The target is a bacterial ester cyclase.

Target sequence: MESRRKRIVREFYEQVWDRQVVQLLPSMFHSEFTFRSSLNCTLVGYEEFSRYVQWLTSTLGDYATEIREVIEEGAQVCAKLRFEGEHRKVFFGHAPSNQRVWWDGVAIFTFDEDLVRDLWVLGDVYGLTRRMGGLSDAIEFTRSRGRSDKA

Starting nanobody, numbered sequentially along its chain: QVQLVESGGGLVQPGGSLRLSCAASGFTISGYAMGWYRQAPGKQRELVARFYFIGFAFYADSVKGRFTISGDNAKNTVYLQMNSLKPEDTAVYYCNALRSISAFDSELYTYWGQGTQVTVSS

In silico complex, binder last:
Amino acid sequence: MESRRKRIVREFYEQVWDRQVVQLLPSMFHSEFTFRSSLNCTLVGYEEFSRYVQWLTSTLGDYATEIREVIEEGAQVCAKLRFEGEHRKVFFGHAPSNQRVWWDGVAIFTFDEDLVRDLWVLGDVYGLTRRMGGLSDAIEFTRSRGRSDKA
Amino acid sequence: QVQLVESGGGLVQPGGSLRLSCAASGFTISGYAMGWYRQAPGKQRELVARFYFIGFAFYADSVKGRFTISGDNAKNTVYLQMNSLKPEDTAVYYCNALRSISAFDSELYTYWGQGTQVTVSS
């Protein structure tokens, strides 16, 4: 039987990311939770995170998360993931290709009791940007600072 | 030691514009989620805008379309361009830095500037 914490992690990707049901966040996360991402986002709380979900899923259409493996130790749950979506808007400085892009990553959820206090995500951004940008991607990756402006 | 110094506040008429600057020292802004908060007298401090690395920026509904956050990594400075200013935008504006990643420390670091007054009145 799968633990409650593992079930929360699976439901999070299915409902919040794949279906954008951000109204479920209070049943999974503490109100002051932190989200830290290798996409270089640091977000605090439901509103910031919900706006980020909306932004990413509009940038990458038909967004999907595949969970490959889930490991639990103490108050932490680690998930091996593949993220994917259709590249519809500027992403890491690359014009939309209208092709599906993907990258793999690891997410570590730290629980306080039965709610997530912190979510740390490390994704293979190098592989992603190389597949989007071609042969000189290492230099482009190190200079890529995301654009300011407009949500 | 970490410092955030805001400038560019002042008195402006409704419909006018101001550009706030926040110069950071003691750390590199590229490692932080940089943001602007404001606090009007008798009210709680509220998040106005926050800039994230990947081209994502958050804006409060009350300022969306009028305010723009931006940064200059070479000058280690964050800006808030405020257009179409309204009397309700009157507040002390604070620069804020929130640490985005720590490989060895899971603590979230938050730094605040001293604030700069913006007054919008006819």
């Amino acid at each position: 039987m799968e633990s409650r914490r593992k079930r929360i992690v699976r439901e999070f990707y299915e409902q919040v990311w794949d279906r954008q049901v951000v109204q479920l966040l209070p049943s999974m996360f503490h109100s002051e939770f932190t989200f830290r991402s290798s996409l270089n986002c640091t977000l605090v709380g439901y509103e910031e995170f919900s706006r980020y979900v909306q932004w990413l899923t509009s940038t990458l259409g038909d967004y999907a998360t595949e969970i490959r493996e889930v490991i639990e130790e103490g108050a932490q749950v680690c998930a091996k993931l593949r993220f994917e979506g259709e590249h519809r808007k500027v992403f890491f400085g690359h014009a939309p290709s209208n092709q599906r892009v993907w990258w793999d990553g690891v997410a570590i959820f730290t629980f306080d009791e039965d709610l997530v206090r912190d979510l740390w995500v490390l994704g293979d951004v190098y592989g992603l940007t190389r597949r989007m940008g071609g042969l000189s991607d290492a230099i482009e990756f190190t200079r890529s600072r995301g654009r300011s402006d407009k949500a | 030691q970490v410092q955030l110094v805001e400038s560019g506040g002042g008195l402006v008429q409704p419909g006018g514009s101001l550009r706030l600057s926040c110069a950071a020292s003691g750390f590199t802004i590229s490692g932080y989620a940089m943001g602007w908060y404001r606090q009007a007298p008798g009210k709680q401090r509220e998040l106005v805008a926050r800039f994230y690395f990947i081209g994502f920026a958050f804006y409060a509904d009350s300022v969306k379309g009028r305010f723009t956050i931006s940064g200059d990594n070479a000058k280690n400075t964050v800006y808030l361009q405020m257009n179409s200013l309204k009397p309700e935008d009157t507040a002390v504006y604070y620069c804020n830095a929130l640490r985005s990643i720590s490989a060895f420390d899971s603590e979230l670091y938050t730094y605040w500037g001293q604030g700069t007054q913006v007054t919008v009145s006819s």

All structures and binding effects described here are computed, not measured.

## Trial 1: I54V, A103L

For I54V with A103L, the model expects binding to hold about steady. In CDR2, I54 lies against target L39, C41, W55 and F92. In a shifted pose, the shorter valine loses L39 and C41 but gains F91 and a backbone hydrogen bond with F92. In CDR3, where alanine had no lasting contact, L103 meets target L122 and hydrogen-bonds through its backbone to W120. Gains and losses may cancel, and the starting design remains the incumbent.

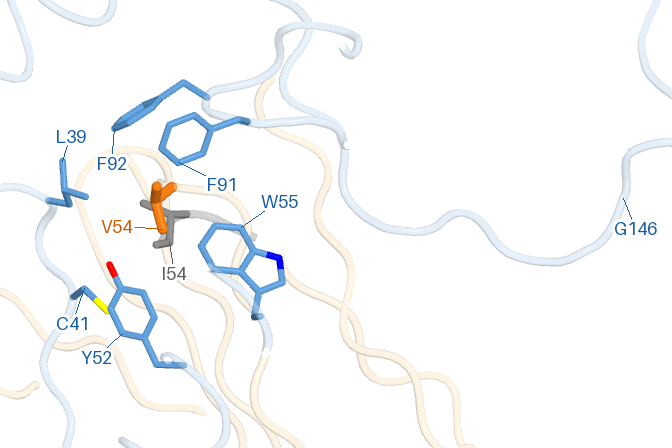
I54V near target L39, C41, W55 and F92, with the old side chain gray, the new one orange and target residues blue. The close-ups each come from a single predicted structure, whose polar contacts are dashed; the text follows the consensus of the predictions, so the two can differ.

## Trial 2: F51H, F53V, I54K, S102A

Following F51H, F53V, I54K and S102A, predicted affinity decreases sharply relative to the incumbent. The variant has no reliable pose, so only the former contacts offer clues. F53 rested on target N40, while F51 and S102 made little contact. Placing a charged lysine among the nonpolar neighbours of I54 is one plausible cost.

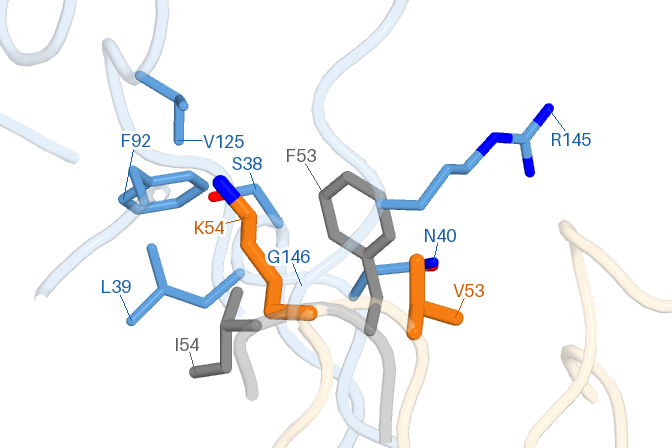
I54K and F53V, overlaid on the incumbent's pose, near target L39, N40 and F92.

## Trial 3: F51Y, F53S, F56N, Y59S

If F51Y, F53S, F56N and Y59S are made, the nanobody is predicted to bind far worse. Among these CDR2 residues, F56 lay against helical target residues R51, Y52 and W55, and the backbone of Y59 bonded to R51. The new placement is uncertain, but a small polar asparagine probably cannot cover that aromatic surface.

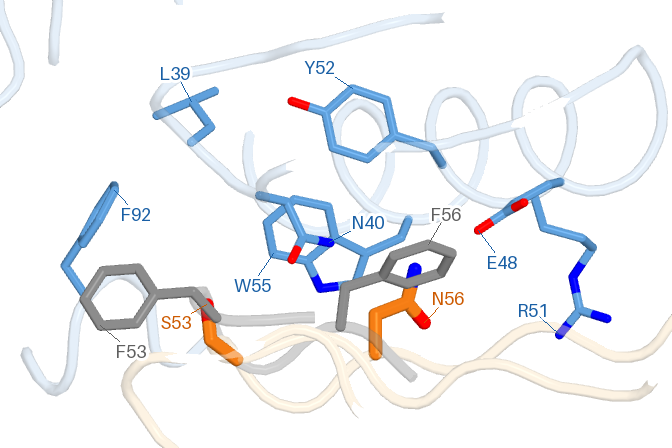
F56N and F53S near target N40, R51, Y52 and W55.

## Trial 4: Y52R, F56W

Per the model, Y52R with F56W probably lowers affinity greatly. The binder's Y52 covered target C41, T42 and L43 while hydrogen-bonding to E48 and the T42 backbone. No dependable complex emerges. Flexible arginine may replace that ring poorly, and tryptophan may be too bulky at position 56.

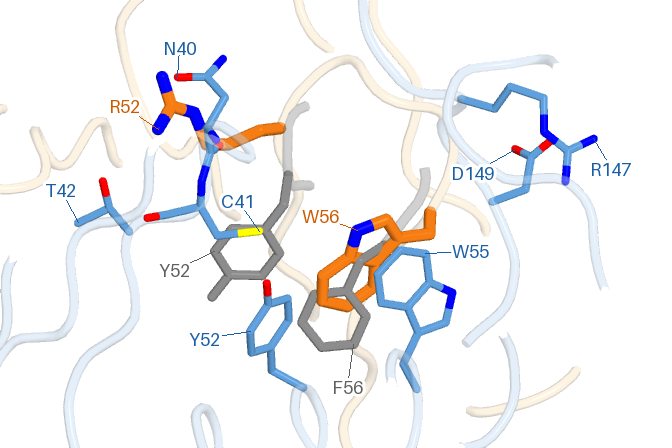
F56W and Y52R, overlaid on the incumbent's pose, near target C41, T42, Y52 and W55.

## Trial 5: F53Y, G55I

Incorporating F53Y and G55I is expected to reduce affinity severely. F53 contacted target N40 and G55 only grazed target W55, but their replacements cannot be located with confidence. Glycine permits turns that branched isoleucine resists, so CDR2 may be distorted.

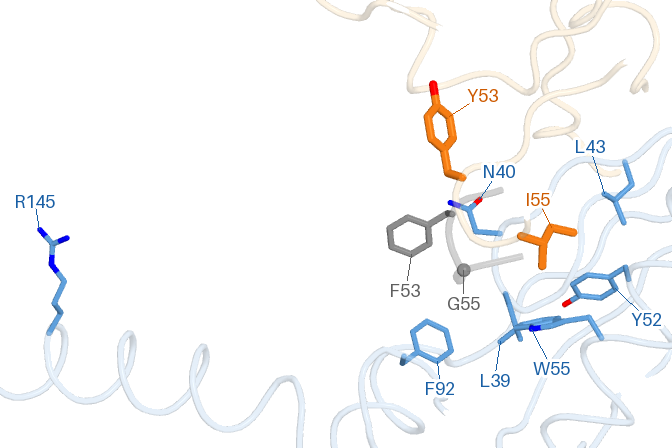
F53Y and G55I beside target N40 and W55.

## Trial 6: Y52M, R99F

For Y52M with R99F, the model expects binding to fall. Both original residues hydrogen-bonded to target T42, R99 through the CDR3 backbone. The variant's pose is unresolved, although methionine lacks the hydroxyl that could bond to target E48, which may contribute.

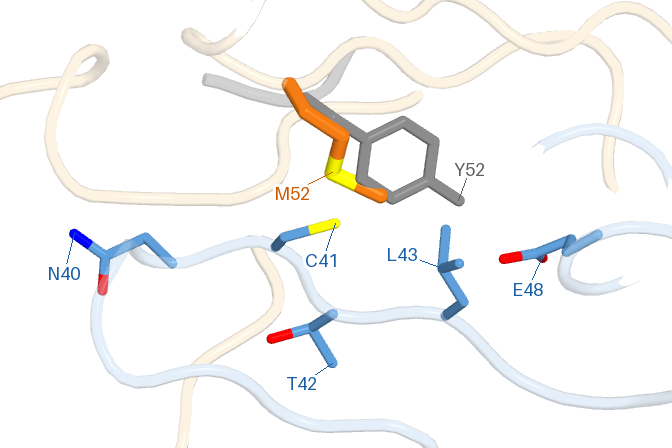
Y52M near target C41, T42, L43 and E48.

## Trial 7: Y52L, A57P, F104A, S106T

After Y52L, A57P, F104A and S106T, computed affinity drops far below the incumbent's. Only Y52 had substantial contacts, and no trustworthy new ones are available. Leucine cannot make tyrosine's side-chain hydrogen bonds, and proline may strain the backbone between the binder's F56 and F58.

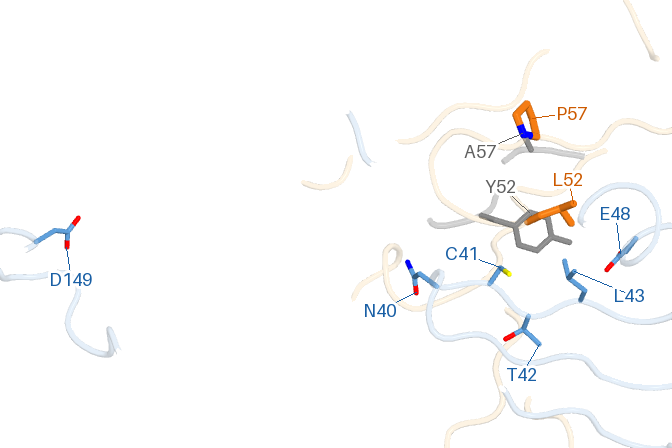
Y52L and A57P near target T42, L43 and E48.

## Trial 8: F51L, A57P

With F51L and A57P, the nanobody is predicted to bind much worse. Neither original residue steadily touched the target, and the variant finds no convincing pose, so contacts do not explain the loss. One or both positions may support the shape of CDR2.

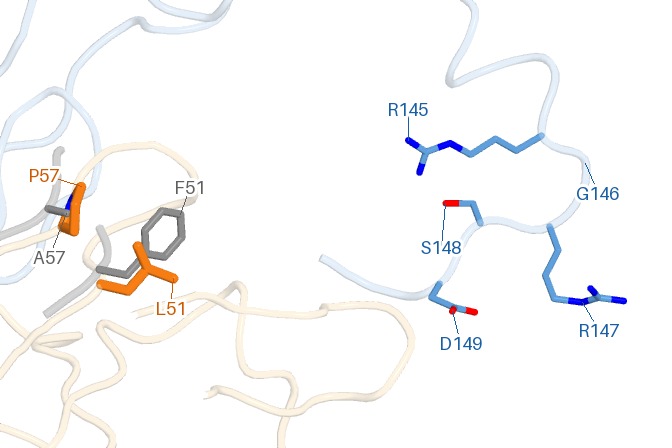
F51L and A57P with target residues R145 to D149.

## Trial 9: Y52I, F53W

According to the model, Y52I with F53W probably weakens binding greatly. The original rings together covered target N40 through L43. The new arrangement is unclear, but isoleucine forfeits the side-chain bond to target E48, and tryptophan may crowd N40.

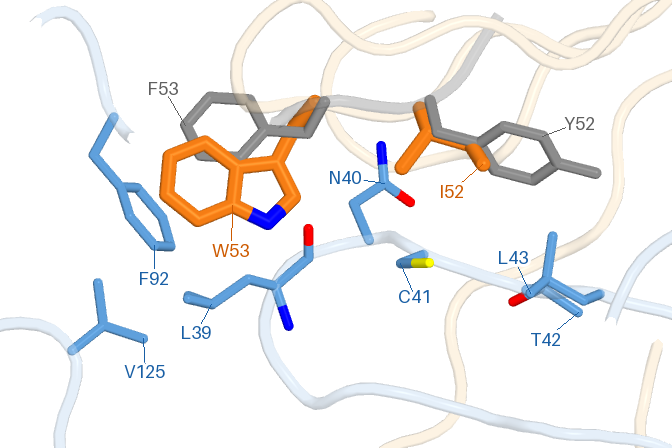
F53W and Y52I along target N40, C41, T42 and L43.

## Trial 10: F56Q, S102Y

Introducing F56Q and S102Y is predicted to cut affinity steeply. S102 merely brushed target R36, whereas F56 leaned on target R51, Y52 and W55. Without a credible pose, the exchange of that ring for a polar amide is only the likelier suspect.

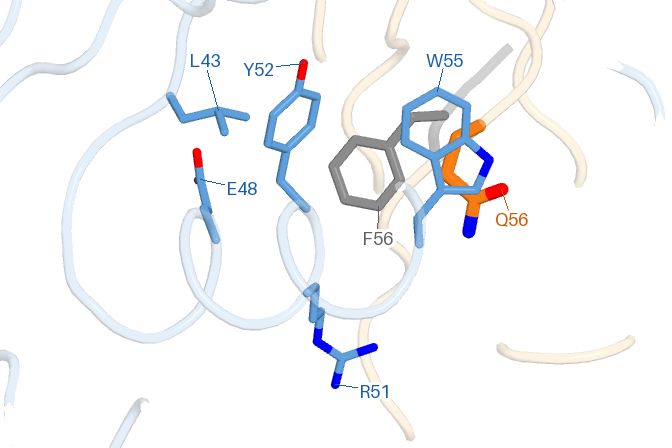
F56Q beside target R51, Y52 and W55.

## Trial 11: F56I, D105E

For F56I with D105E, the model expects a large fall in binding. D105 scarcely reached target R36, and the variant's contacts are uncertain. Isoleucine keeps position 56 nonpolar, which suggests that the target helix may need a flat ring as well as hydrophobicity.

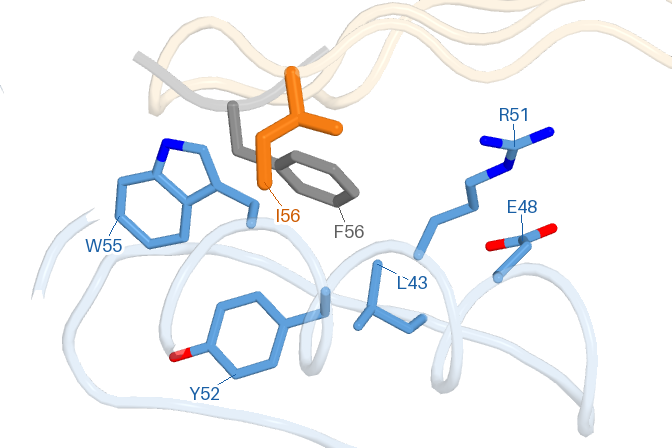
F56I beside target R51, Y52 and W55.

## Trial 12: A33G, Y52R, I54V, D105N

Following A33G, Y52R, I54V and D105N, modelled affinity decreases greatly against the incumbent. A33 and D105 were marginal contacts, and I54V was tolerated alongside A103L. Suspicion therefore falls on removing the binder's Y52 from target C41, T42 and L43, though no firm pose confirms this.

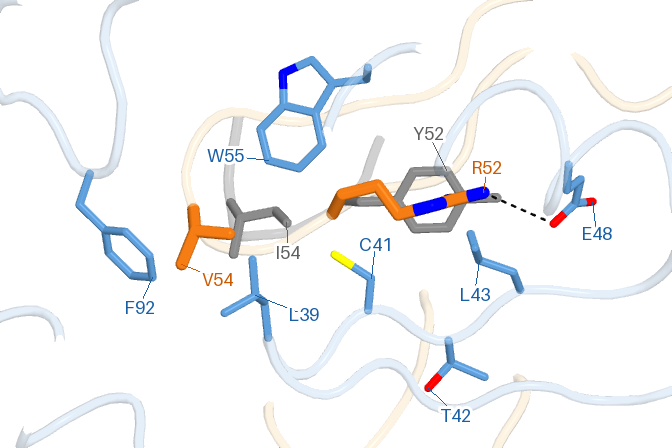
Y52R and I54V near target C41, T42, E48 and W55.

## Trial 13: S30R, F53Y, I54E, A103P

If S30R, F53Y, I54E and A103P are made, the nanobody is expected to bind worse. S30, in CDR1, lightly touched target N40, on which F53 also rested. The variant cannot be placed reliably, but a glutamate near target L39, W55 and F92 would probably be costly to bury.

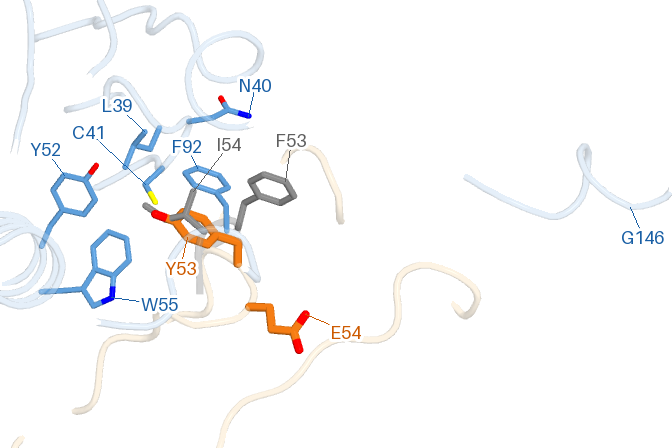
F53Y and I54E near target L39, N40, W55 and F92.

## Trial 14: F53H, I54V, R99G, A103L

Per the model, combining F53H, I54V, R99G and A103L probably boosts affinity greatly. The pose shifts, and L103 settles against target R36, S37, S38 and W120, with a backbone hydrogen bond to W120, where alanine had no stable partner. V54 retains target L39 and W55, while H53 and G99 only skim N40 and T42, respectively.

Because I54V and A103L together were neutral in trial 1, the gain appears to require F53H, R99G or both. Glycine may give CDR3 the freedom to seat its leucine. All four substitutions pass into the new incumbent.

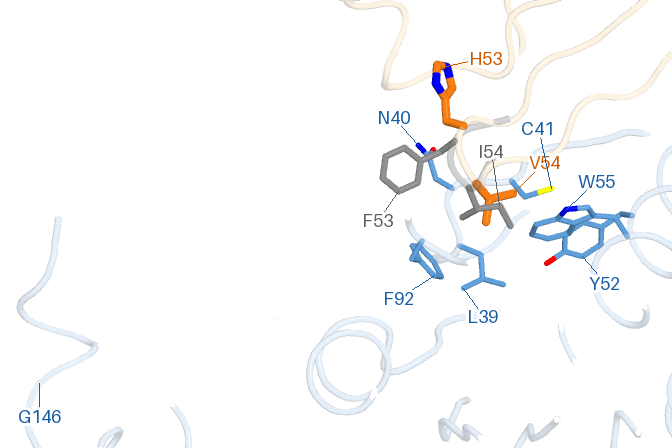
I54V and F53H near target L39, N40 and W55.

## Trial 15: A33S, T110D

Incorporating A33S and T110D is predicted to raise affinity. In CDR1, alanine hardly reached target T42, whereas serine hydrogen-bonds to its backbone. The binder's H53 also gains packing and a backbone-to-backbone bond with target N40, although F58 loses contact with E48. Position 110 has no steady partner before or after, so serine's small polar side chain is the likelier cause, though it is not tested alone. Both substitutions are carried forward.

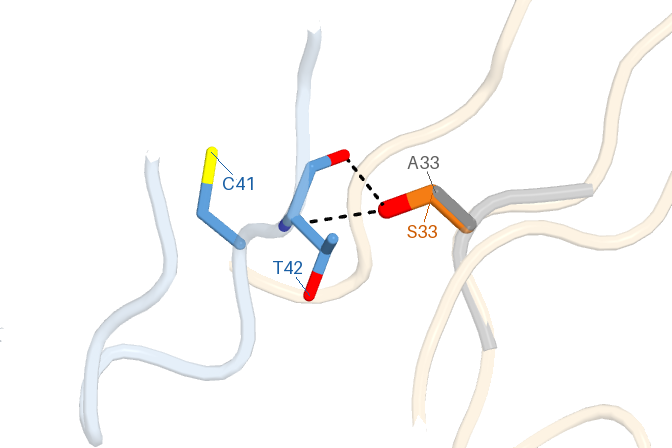
A33S near target C41 and T42, with the previous binder overlaid on the new pose.

## Trial 16: H53Y, F56Y

For H53Y with F56Y, the model expects binding to fall sharply. Y53 still touches target N40 but loses the backbone hydrogen bond, and Y56 keeps the neighbours of F56. Target E48 loses packing with the binder's R50 and regains it with F58. The lost bond or an awkwardly buried hydroxyl could be responsible.

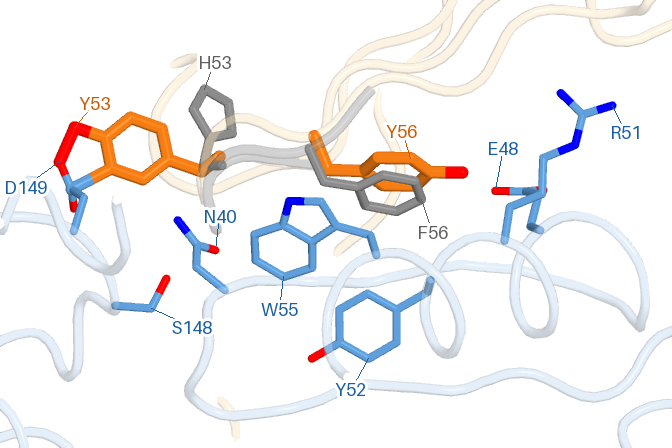
F56Y and H53Y near target N40, R51, Y52 and W55.

## Trial 17: F56Y, F58Y

With F56Y and F58Y, predicted affinity ends far below the incumbent's. Both rings keep their partners, and Y58 even adds a hydrogen bond to target E47, so the contacts do not account for the decline. F56Y is shared with trial 16, suggesting that a hydroxyl is poorly tolerated there.

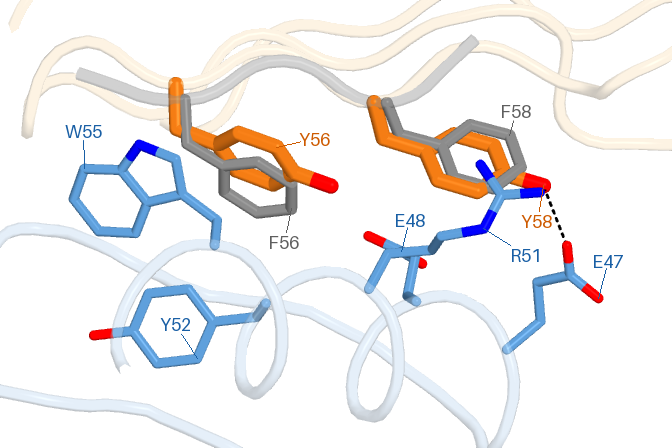
F56Y and F58Y against target E47, R51, Y52 and W55.

## Trial 18: H53R, L98I, G99L, S106L

If H53R, L98I, G99L and S106L are made, the nanobody is predicted to bind far worse. In a shifted pose, residue 53 leaves target N40 for L135, and I98 loses leucine's contacts with target T42, L43 and V44. Neither L99 nor L106 finds a stable partner. The bond from S33 to target T42 disappears, as does packing of L47 and R50 against target E48. New contacts from the binder's Y52 and V54 apparently cannot compensate, and the incumbent stands.

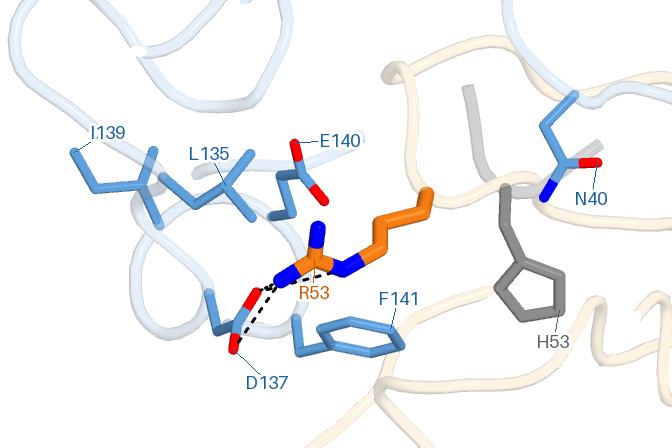
H53R with target N40 and L135.

## What the target favors

The best design is that of trial 15, which carries A33S, F53H, I54V, R99G, A103L and T110D. It is predicted to bind far better than the start, with moderate confidence in its interface.

Final sequence: QVQLVESGGGLVQPGGSLRLSCAASGFTISGYSMGWYRQAPGKQRELVARFYHVGFAFYADSVKGRFTISGDNAKNTVYLQMNSLKPEDTAVYYCNALGSISLFDSELYDYWGQGTQVTVSS

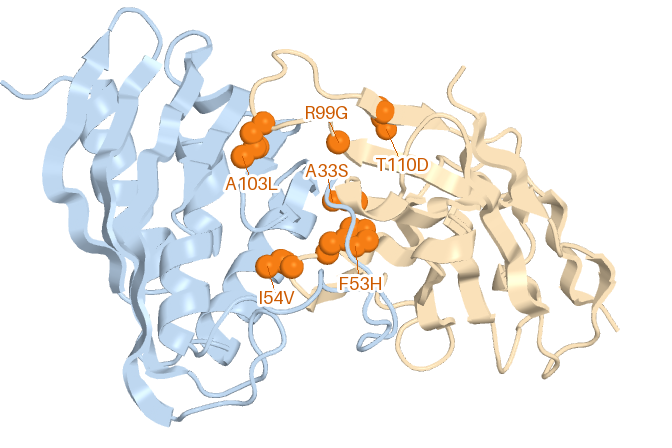
The final complex, with the target pale blue, the binder pale orange and side chains that differ from the start as orange spheres.

The predictions favor an interface centred on CDR2. Tyrosine at 52 spans target C41 to L43 and bonds to E48, phenylalanines at 56 and 58 cover the target helix, and a compact nonpolar residue at 54 meets L39 and W55. The binder's R50 and D61 form salt bridges with target E48 and R51, respectively, though neither is varied.

Around this core, they favor histidine at 53 and serine at 33, bonding to the target backbone at N40 and T42. In CDR3, they favor leucine at 98 against target T42 to V44, glycine at 99, and leucine at 103 reaching target W120 and L122.

They disfavor replacing the binder's Y52 or F56, even conservatively, placing a charge at 54, or restricting CDR2 with isoleucine at 55 or proline at 57. Since every trial combines substitutions, each preference for a single position remains an inference.